Designing a minibinder for a phage-related DNA-binding protein

The site on this phage-related DNA-binding protein mixes two kinds of chemistry. Its largely helical surface carries isoleucines and a tyrosine right beside several arginines, so a binder has to cover nonpolar side chains while coping with charges that are costly to take out of water. All structures and binding effects here are predictions from a model, and none is a laboratory result.

The target, possibly one domain of the full protein: MGFNMTGEQVKRKLRSEGKTIRQWADENGFSYILVSRVIRGVQRGNYGKGHDIAVALGMKRAVGEDA

The starting 90-residue minibinder: QYPTSSQRLEADFVVDVSRDFAKKNGIDLDDELKDLKSSITTSTITTTATKMTTIITVVTANIPKAKLDEDEKGDLKVAIEVYKKFKALA

A model of the two together, with the target as the first chain:
């Protein structure tokens, strides 16, 4: 995944796939609250679970330094 | 009897979801949301739960009139679950 989607682009992508944020979080084993916060842009995604979520959603690259 | 970091994250989610719902549906909860937001870091779980009750009561009363997509419904469901957890701890 070499793209950096915004939270709105992520929501549109999931909707086009027939998935809710809840379904995606459950399928990938992430906390719903944390996933929703990452998509909403209020959770830092630089490292830790927030980063793993952001990478899995296509919002950040798997390896890199973010500021 | 103060919220842990994890509980503060949950309480912040209640604030975020309730604010979004109120704005979308033309409900003025700005003062109440400011008060709840402040209490998360300055007050006990009991006080925070009391302020959540005020907000969740108004939000819940307005759900039947709201047009909600599945993601908004999910957010509200989780926010209400968090409120019930805080009340149980209070």
């Amino acid at each position: 995944m070499g793209f950096n989607m915004t939270g709105e682009q992520v929501k549109r992508k999931l909707r086009s796939e027939g998935k809710t944020i809840r379904q995606w979080a459950d399928e990938n084993g992430f906390s719903y609250i944390l996933v929703s916060r990452v998509i909403r842009g209020v959770q830092r995604g630089n490292y830790g679970k927030g980063h793993d979520i952001a990478v899995a959603l296509g919002m950040k690259r798997a390896v890199g330094e973010d500021a | 009897q103060y919220p842990t970091s994890s509980q503060r994250l949950e309480a912040d989610f209640v604030v975020d979801v309730s604010r979004d719902f109120a704005k979308k549906n033309g409900i003025d909860l700005d003062d109440e949301l400011k008060d709840l937001k402040s209490s998360i870091t300055t007050s006990t779980i009991t006080t925070t739960a009391t302020k959540m009750t005020t907000i969740i009561t108004v939000v819940t009363a307005n759900i039947p009139k709201a047009k909600l997509d599945e993601d908004e419904k999910g957010d509200l469901k989780v926010a209400i679950e968090v409120y019930k957890k805080f009340k149980a701890l209070a």

From binder helix 1, L9 rests against target R37, E10 against target I33, and F13 against target Y32, I33 and S36, while D16 and D20 form salt bridges with target R37 and R40 respectively. From binder helix 4, D71 hydrogen bonds to the backbone of target I21, D75 engages target Y32, S36 and R40, V78 covers target Y32 and I33, and K77 lies near the like charge of target R22. Each round edits the best binder so far, the incumbent, and is judged against it.

Round 1 tries V82F in helix 4, which is predicted to weaken binding greatly. The valine only grazes target I33, yet with phenylalanine the model cannot place the binder reliably. There may be no room for a ring here.

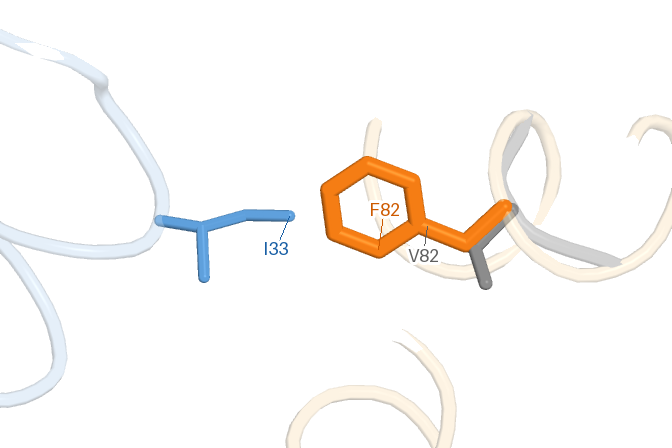
V82F on the earlier design's pose near target I33, with the old side chain gray, the new one orange and target residues blue. In every panel, a dashed line is a polar contact in that particular model; the text follows the consensus of the predictions, so the two can differ.

Round 2 makes D16L in helix 1, and the modelled interaction gets much weaker. Leucine cannot replace the aspartate's salt bridge to target R37, which probably explains why no dependable complex emerges.

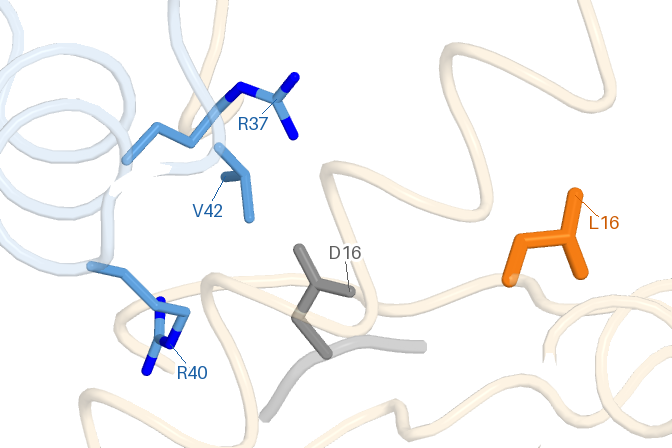
D16L on the earlier design's pose, with target R37, R40 and V42.

Round 3 combines D16E with E81D, and the pair is predicted to be helpful. Longer by one methylene, binder E16 keeps the salt bridge to target R37 and also reaches target V42, while binder F13 gains contact with target R37. In helix 4, E81 only brushes target R22, and D81 has no lasting contact. The extra reach at 16 is a plausible cause, though the edits are not tested separately. Both carry forward in the new incumbent.

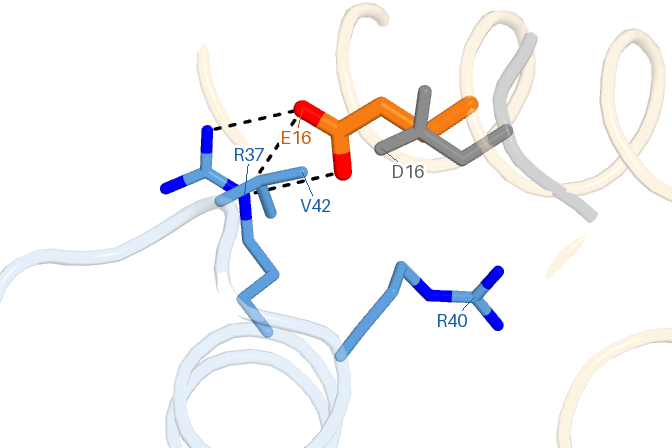
D16E beside target R37, R40 and V42.

Round 4 reverses a charge with E16R and is predicted to be very harmful. The arginine still touches target V42 but loses the salt bridge to target R37, which it presumably repels. Binder D12 picks up that bridge, apparently without compensating, and binder F13 loses its contact with the same arginine.

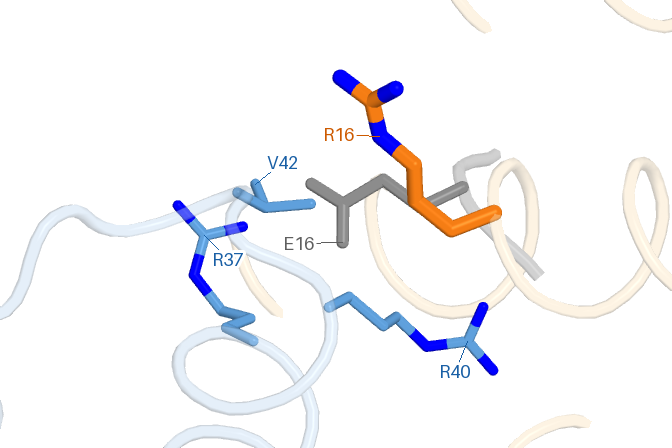
E16R beside target R37, R40 and V42.

With F13L in round 5, the design is far less likely to bind, by the model. The helix 1 phenylalanine spans target Y32, I33, S36 and R37, whereas the leucine variant has no convincing placement. A smaller, branched side chain may be unable to cover that patch.

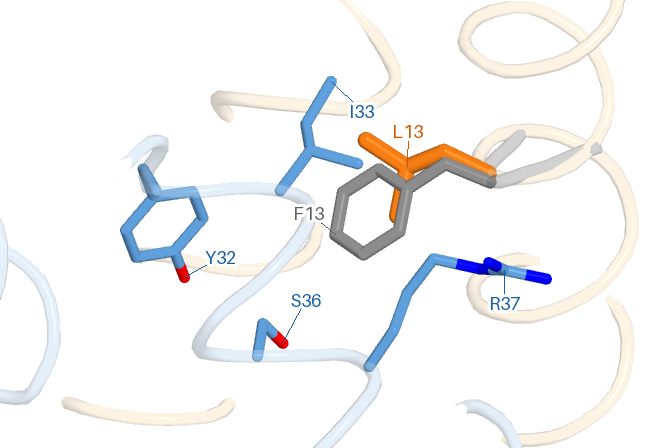
F13L on the earlier design's pose, with target Y32, I33, S36 and R37.

Round 6 pairs F13Y with D71M, and predicted binding weakens sharply. Tyrosine adds a hydroxyl to a closely surrounded ring, and methionine gives up the carboxylate that bonds to the backbone of target I21. The binding geometry becomes uncertain, and either edit could be responsible.

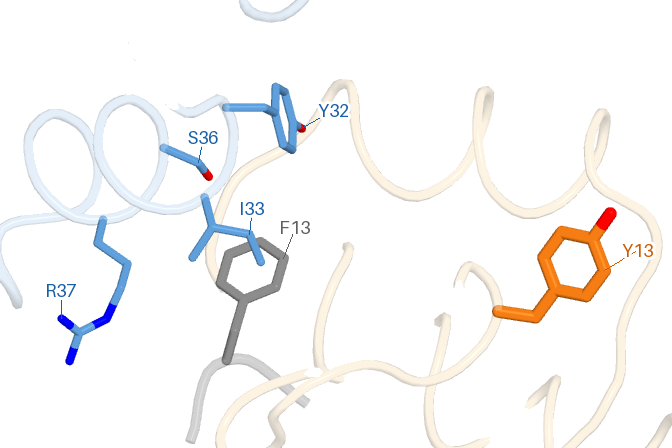
F13Y on the earlier design's pose, with target Y32, I33, S36 and R37.

Round 7 tests D75F in helix 4, an edit predicted to be very harmful. The aspartate hydrogen bonds to target Y32 and S36 and pairs with target R40. A phenyl ring can replace none of those bonds, and the model settles on no clear arrangement.

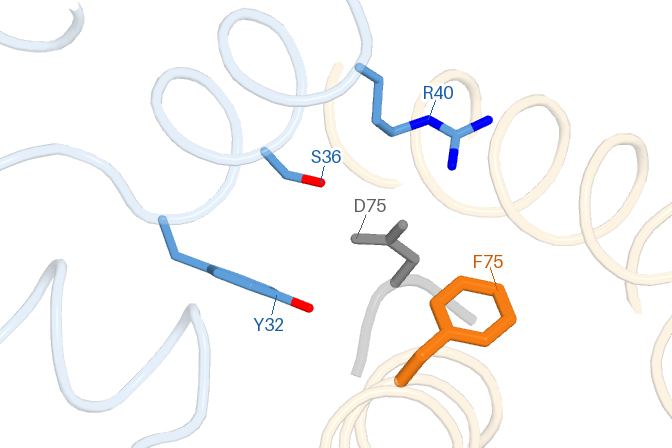
D75F with target Y32, S36 and R40.

In round 8, D75Y and V78T together make the modelled interaction much weaker. Binder Y75 lies against target I21, Y32, S36 and R40, but of the aspartate's polar links only the backbone hydrogen bond to target Y32 survives. Binder T78 keeps the valine's contacts and adds a hydrogen bond to target R22, while binder F13 loses target Y32, S36 and R37. The new contacts seem a poor trade.

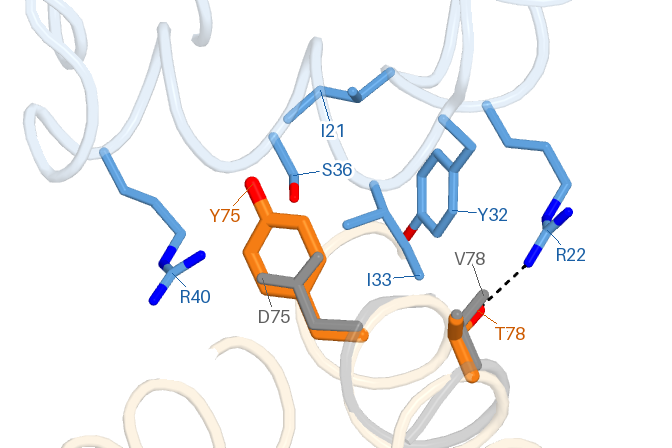
D75Y and V78T among target I21, R22, Y32, I33, S36 and R40.

Round 9 brings D75L, which is predicted to weaken binding severely. Again only the backbone bond to target Y32 remains, and binder F13 loses the same contacts, although binder E16 gains a bridge to target R40. Since leucine is branched like aspartate, the missing carboxylate looks more important than shape.

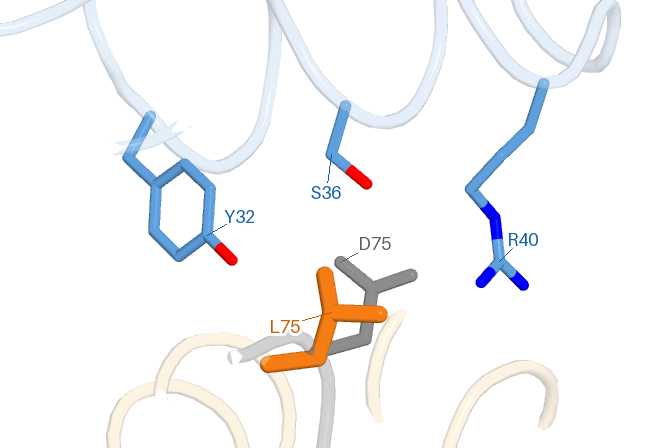
D75L with target Y32, S36 and R40.

Round 10 joins E10R to D71L, leaving the design much less likely to bind, by the model. Binder E10 in helix 1 now only skims target I33, while D71 holds the backbone of target I21 through a bond that a leucine side chain cannot make. No trustworthy complex results, so the blame cannot be divided.

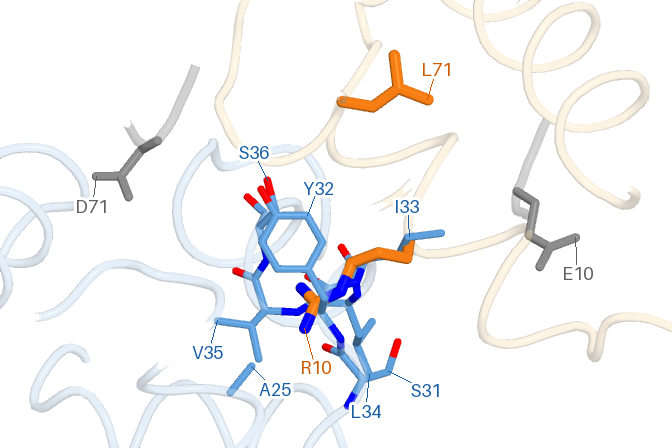
D71L and E10R on the earlier design's pose, with target residues including Y32, I33 and S36.

Round 11 tries E16D with V78L, and the modelled interaction gets weaker. Binder D16 retains the bridge to target R37 but touches target R40 instead of V42, and binder L78 covers target Y32 and I33 as valine does. Elsewhere, binder L9 and F13 lose target R37, and binder D71 loses its hydrogen bond. These modest changes in length appear to shift how both helices sit.

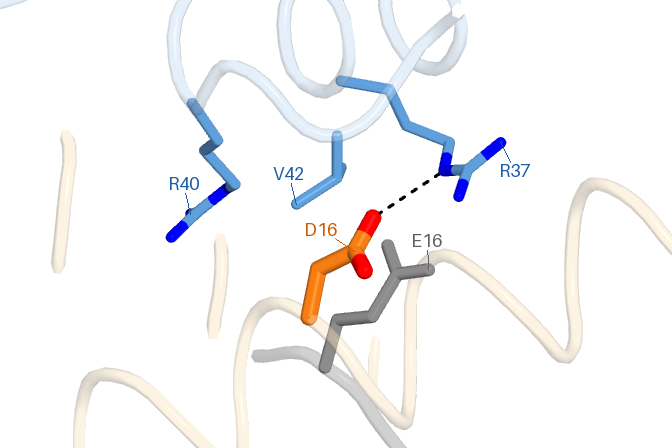
E16D beside target R37, R40 and V42.

E16N and D71L, in round 12, are predicted to be very harmful together. Asparagine lacks the charge for a salt bridge with target R37, and leucine lacks an acceptor for the backbone of target I21. Either loss might explain why the binder has no reliable position.

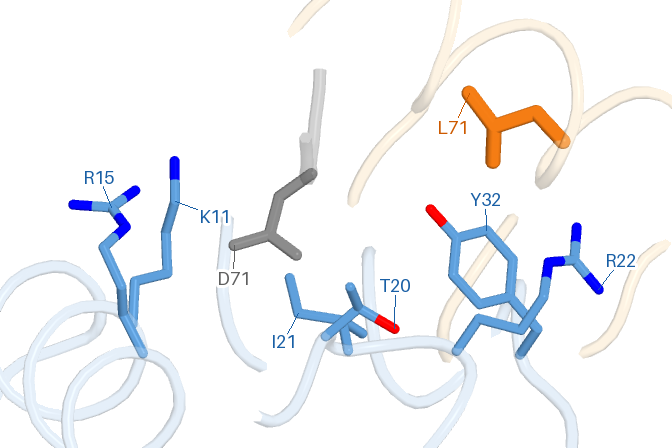
D71L on the earlier design's pose, with target residues including T20, I21 and R22.

Round 13 makes V78F in helix 4, and predicted binding is much weaker. The ring keeps the valine's contacts with target Y32 and I33 and adds target R22. However, binder L9 and F13 come off target R37, and binder D69 loses a salt bridge to target R15, suggesting that the bulk levers other parts of the interface apart.

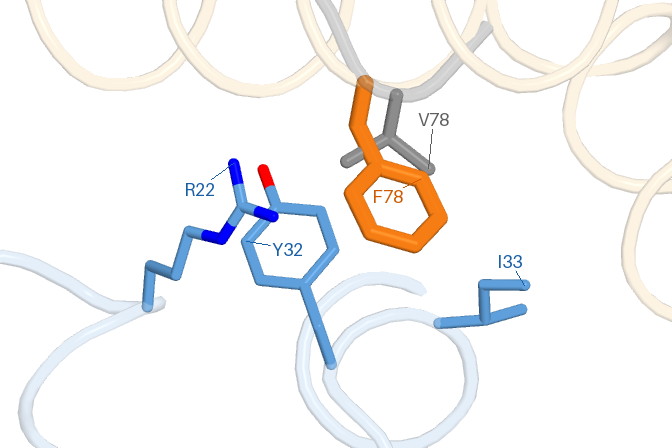
V78F with target R22, Y32 and I33.

Round 14 combines F13D with G74E and is predicted to weaken binding. The binder docks differently, with D13 abandoning the phenylalanine's patch to hydrogen bond with target S31, touch target L34 and pair with target K49. In helix 4, G74 only brushes target R22 and Y32, and E74 just as lightly meets target Y32 and R40.

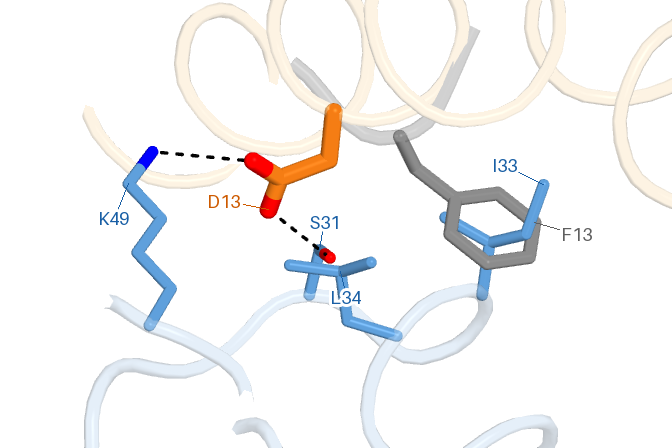
F13D with the old binder laid onto the new pose, near target S31, I33, L34 and K49.

Round 15 couples T48I with G74E, and the design is far less likely to bind, by the model. Binder T48 in helix 3 has no persistent contact with the target, and G74 has hardly any. The variant cannot be placed with confidence, which the contacts do not explain.

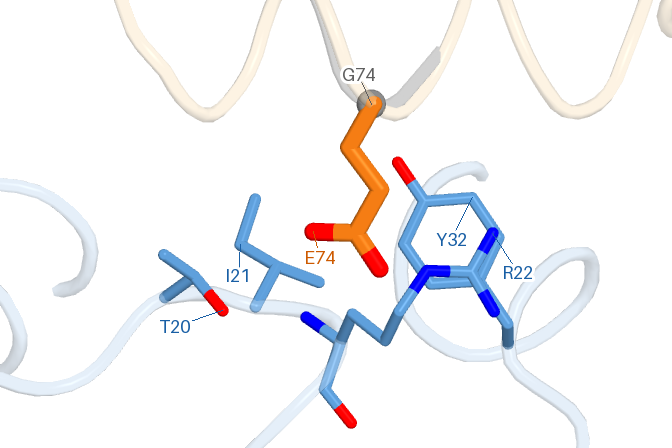
G74E on the earlier design's pose, with target T20, I21, R22 and Y32.

Round 16 introduces D71S and D75I, which are predicted to weaken binding greatly. Helix 4 loses both the carboxylate facing target I21 and the one linking target Y32, S36 and R40. No well-defined complex appears, in keeping with the other replacements of binder D75 faring poorly.

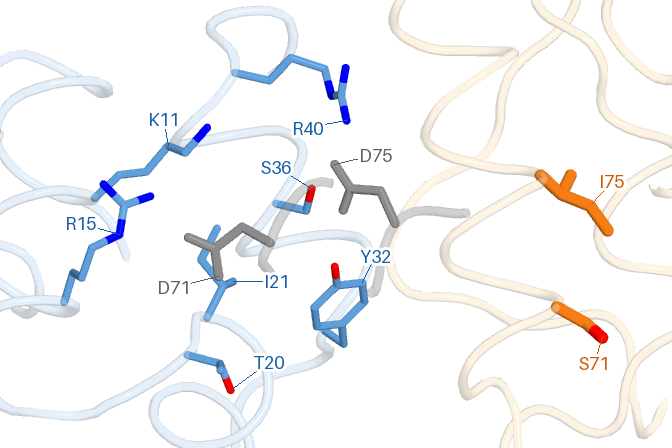
D71S and D75I on the earlier design's pose, with target residues including I21, Y32, S36 and R40.

Round 17 tests G74E alone, and the modelled interaction gets much stronger. Where glycine scarcely reaches target R22 and Y32, glutamate lies against both and forms a salt bridge with the arginine. That apparently outweighs binder F13 losing contact with target Y32, and this design becomes the incumbent. By comparison, F13D and T48I look responsible for the setbacks in rounds 14 and 15.

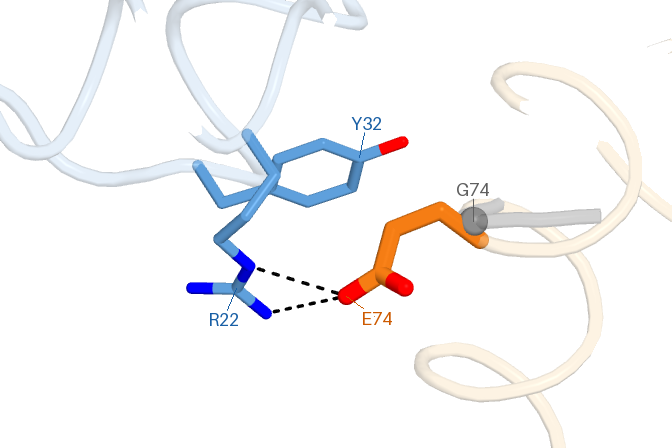
G74E with target R22 and Y32.

Round 18 applies E16L, which is predicted to be very harmful. The glutamate touches target R37 and V42 and pairs with the arginine, while the leucine variant has no dependable placement. As in round 2, a nonpolar side chain seems unable to stand in for the charge.

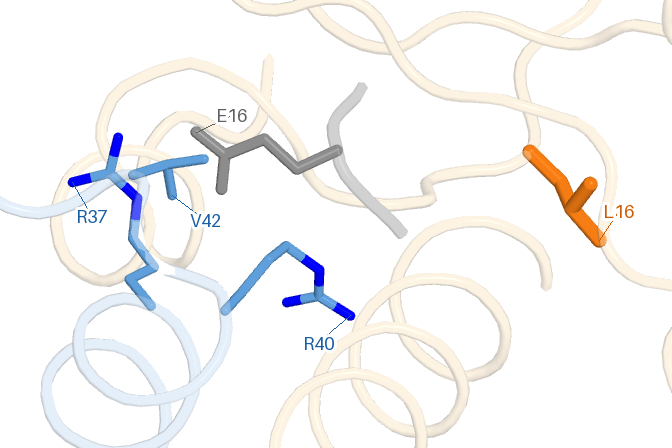
E16L on the earlier design's pose, with target R37, R40 and V42.

The best design overall comes from round 17 and carries D16E, G74E and E81D. It is predicted to bind much more strongly than the start, and the model is confident in its interface.

Its sequence: QYPTSSQRLEADFVVEVSRDFAKKNGIDLDDELKDLKSSITTSTITTTATKMTTIITVVTANIPKAKLDEDEKEDLKVAIDVYKKFKALA

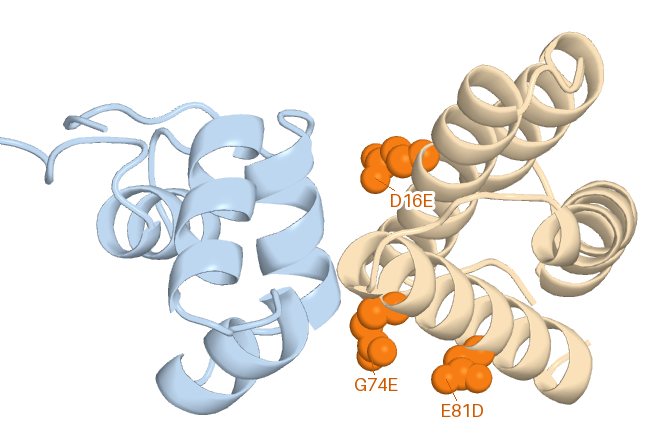
The whole final complex, with the target pale blue, the binder pale orange and side chains that differ from the start as orange spheres.

The predictions favor a binder that answers the target's arginines with acids around a compact nonpolar patch. Binder E16 pairs with target R37 and binder E74 with target R22, and both glutamates are long enough to rest against neighboring residues too. Binder D75 ties together target Y32, S36 and R40. Binder D20 also pairs with target R40 but is never edited, and binder D71 bonds to the backbone of target I21 but is never edited alone, so their importance is less certain.

For the nonpolar patch, the model prefers phenylalanine at binder position 13 and valine at 78, both against target I33, with binder L9 lying along target R37. It disfavors neutral or positive side chains at binder position 16, hydrophobic or aromatic ones at 75, loss of the ring at 13, phenylalanine at 78 or 82, and isoleucine at 48. Extra contact is not expected to pay when it costs an existing salt bridge or hydrogen bond network.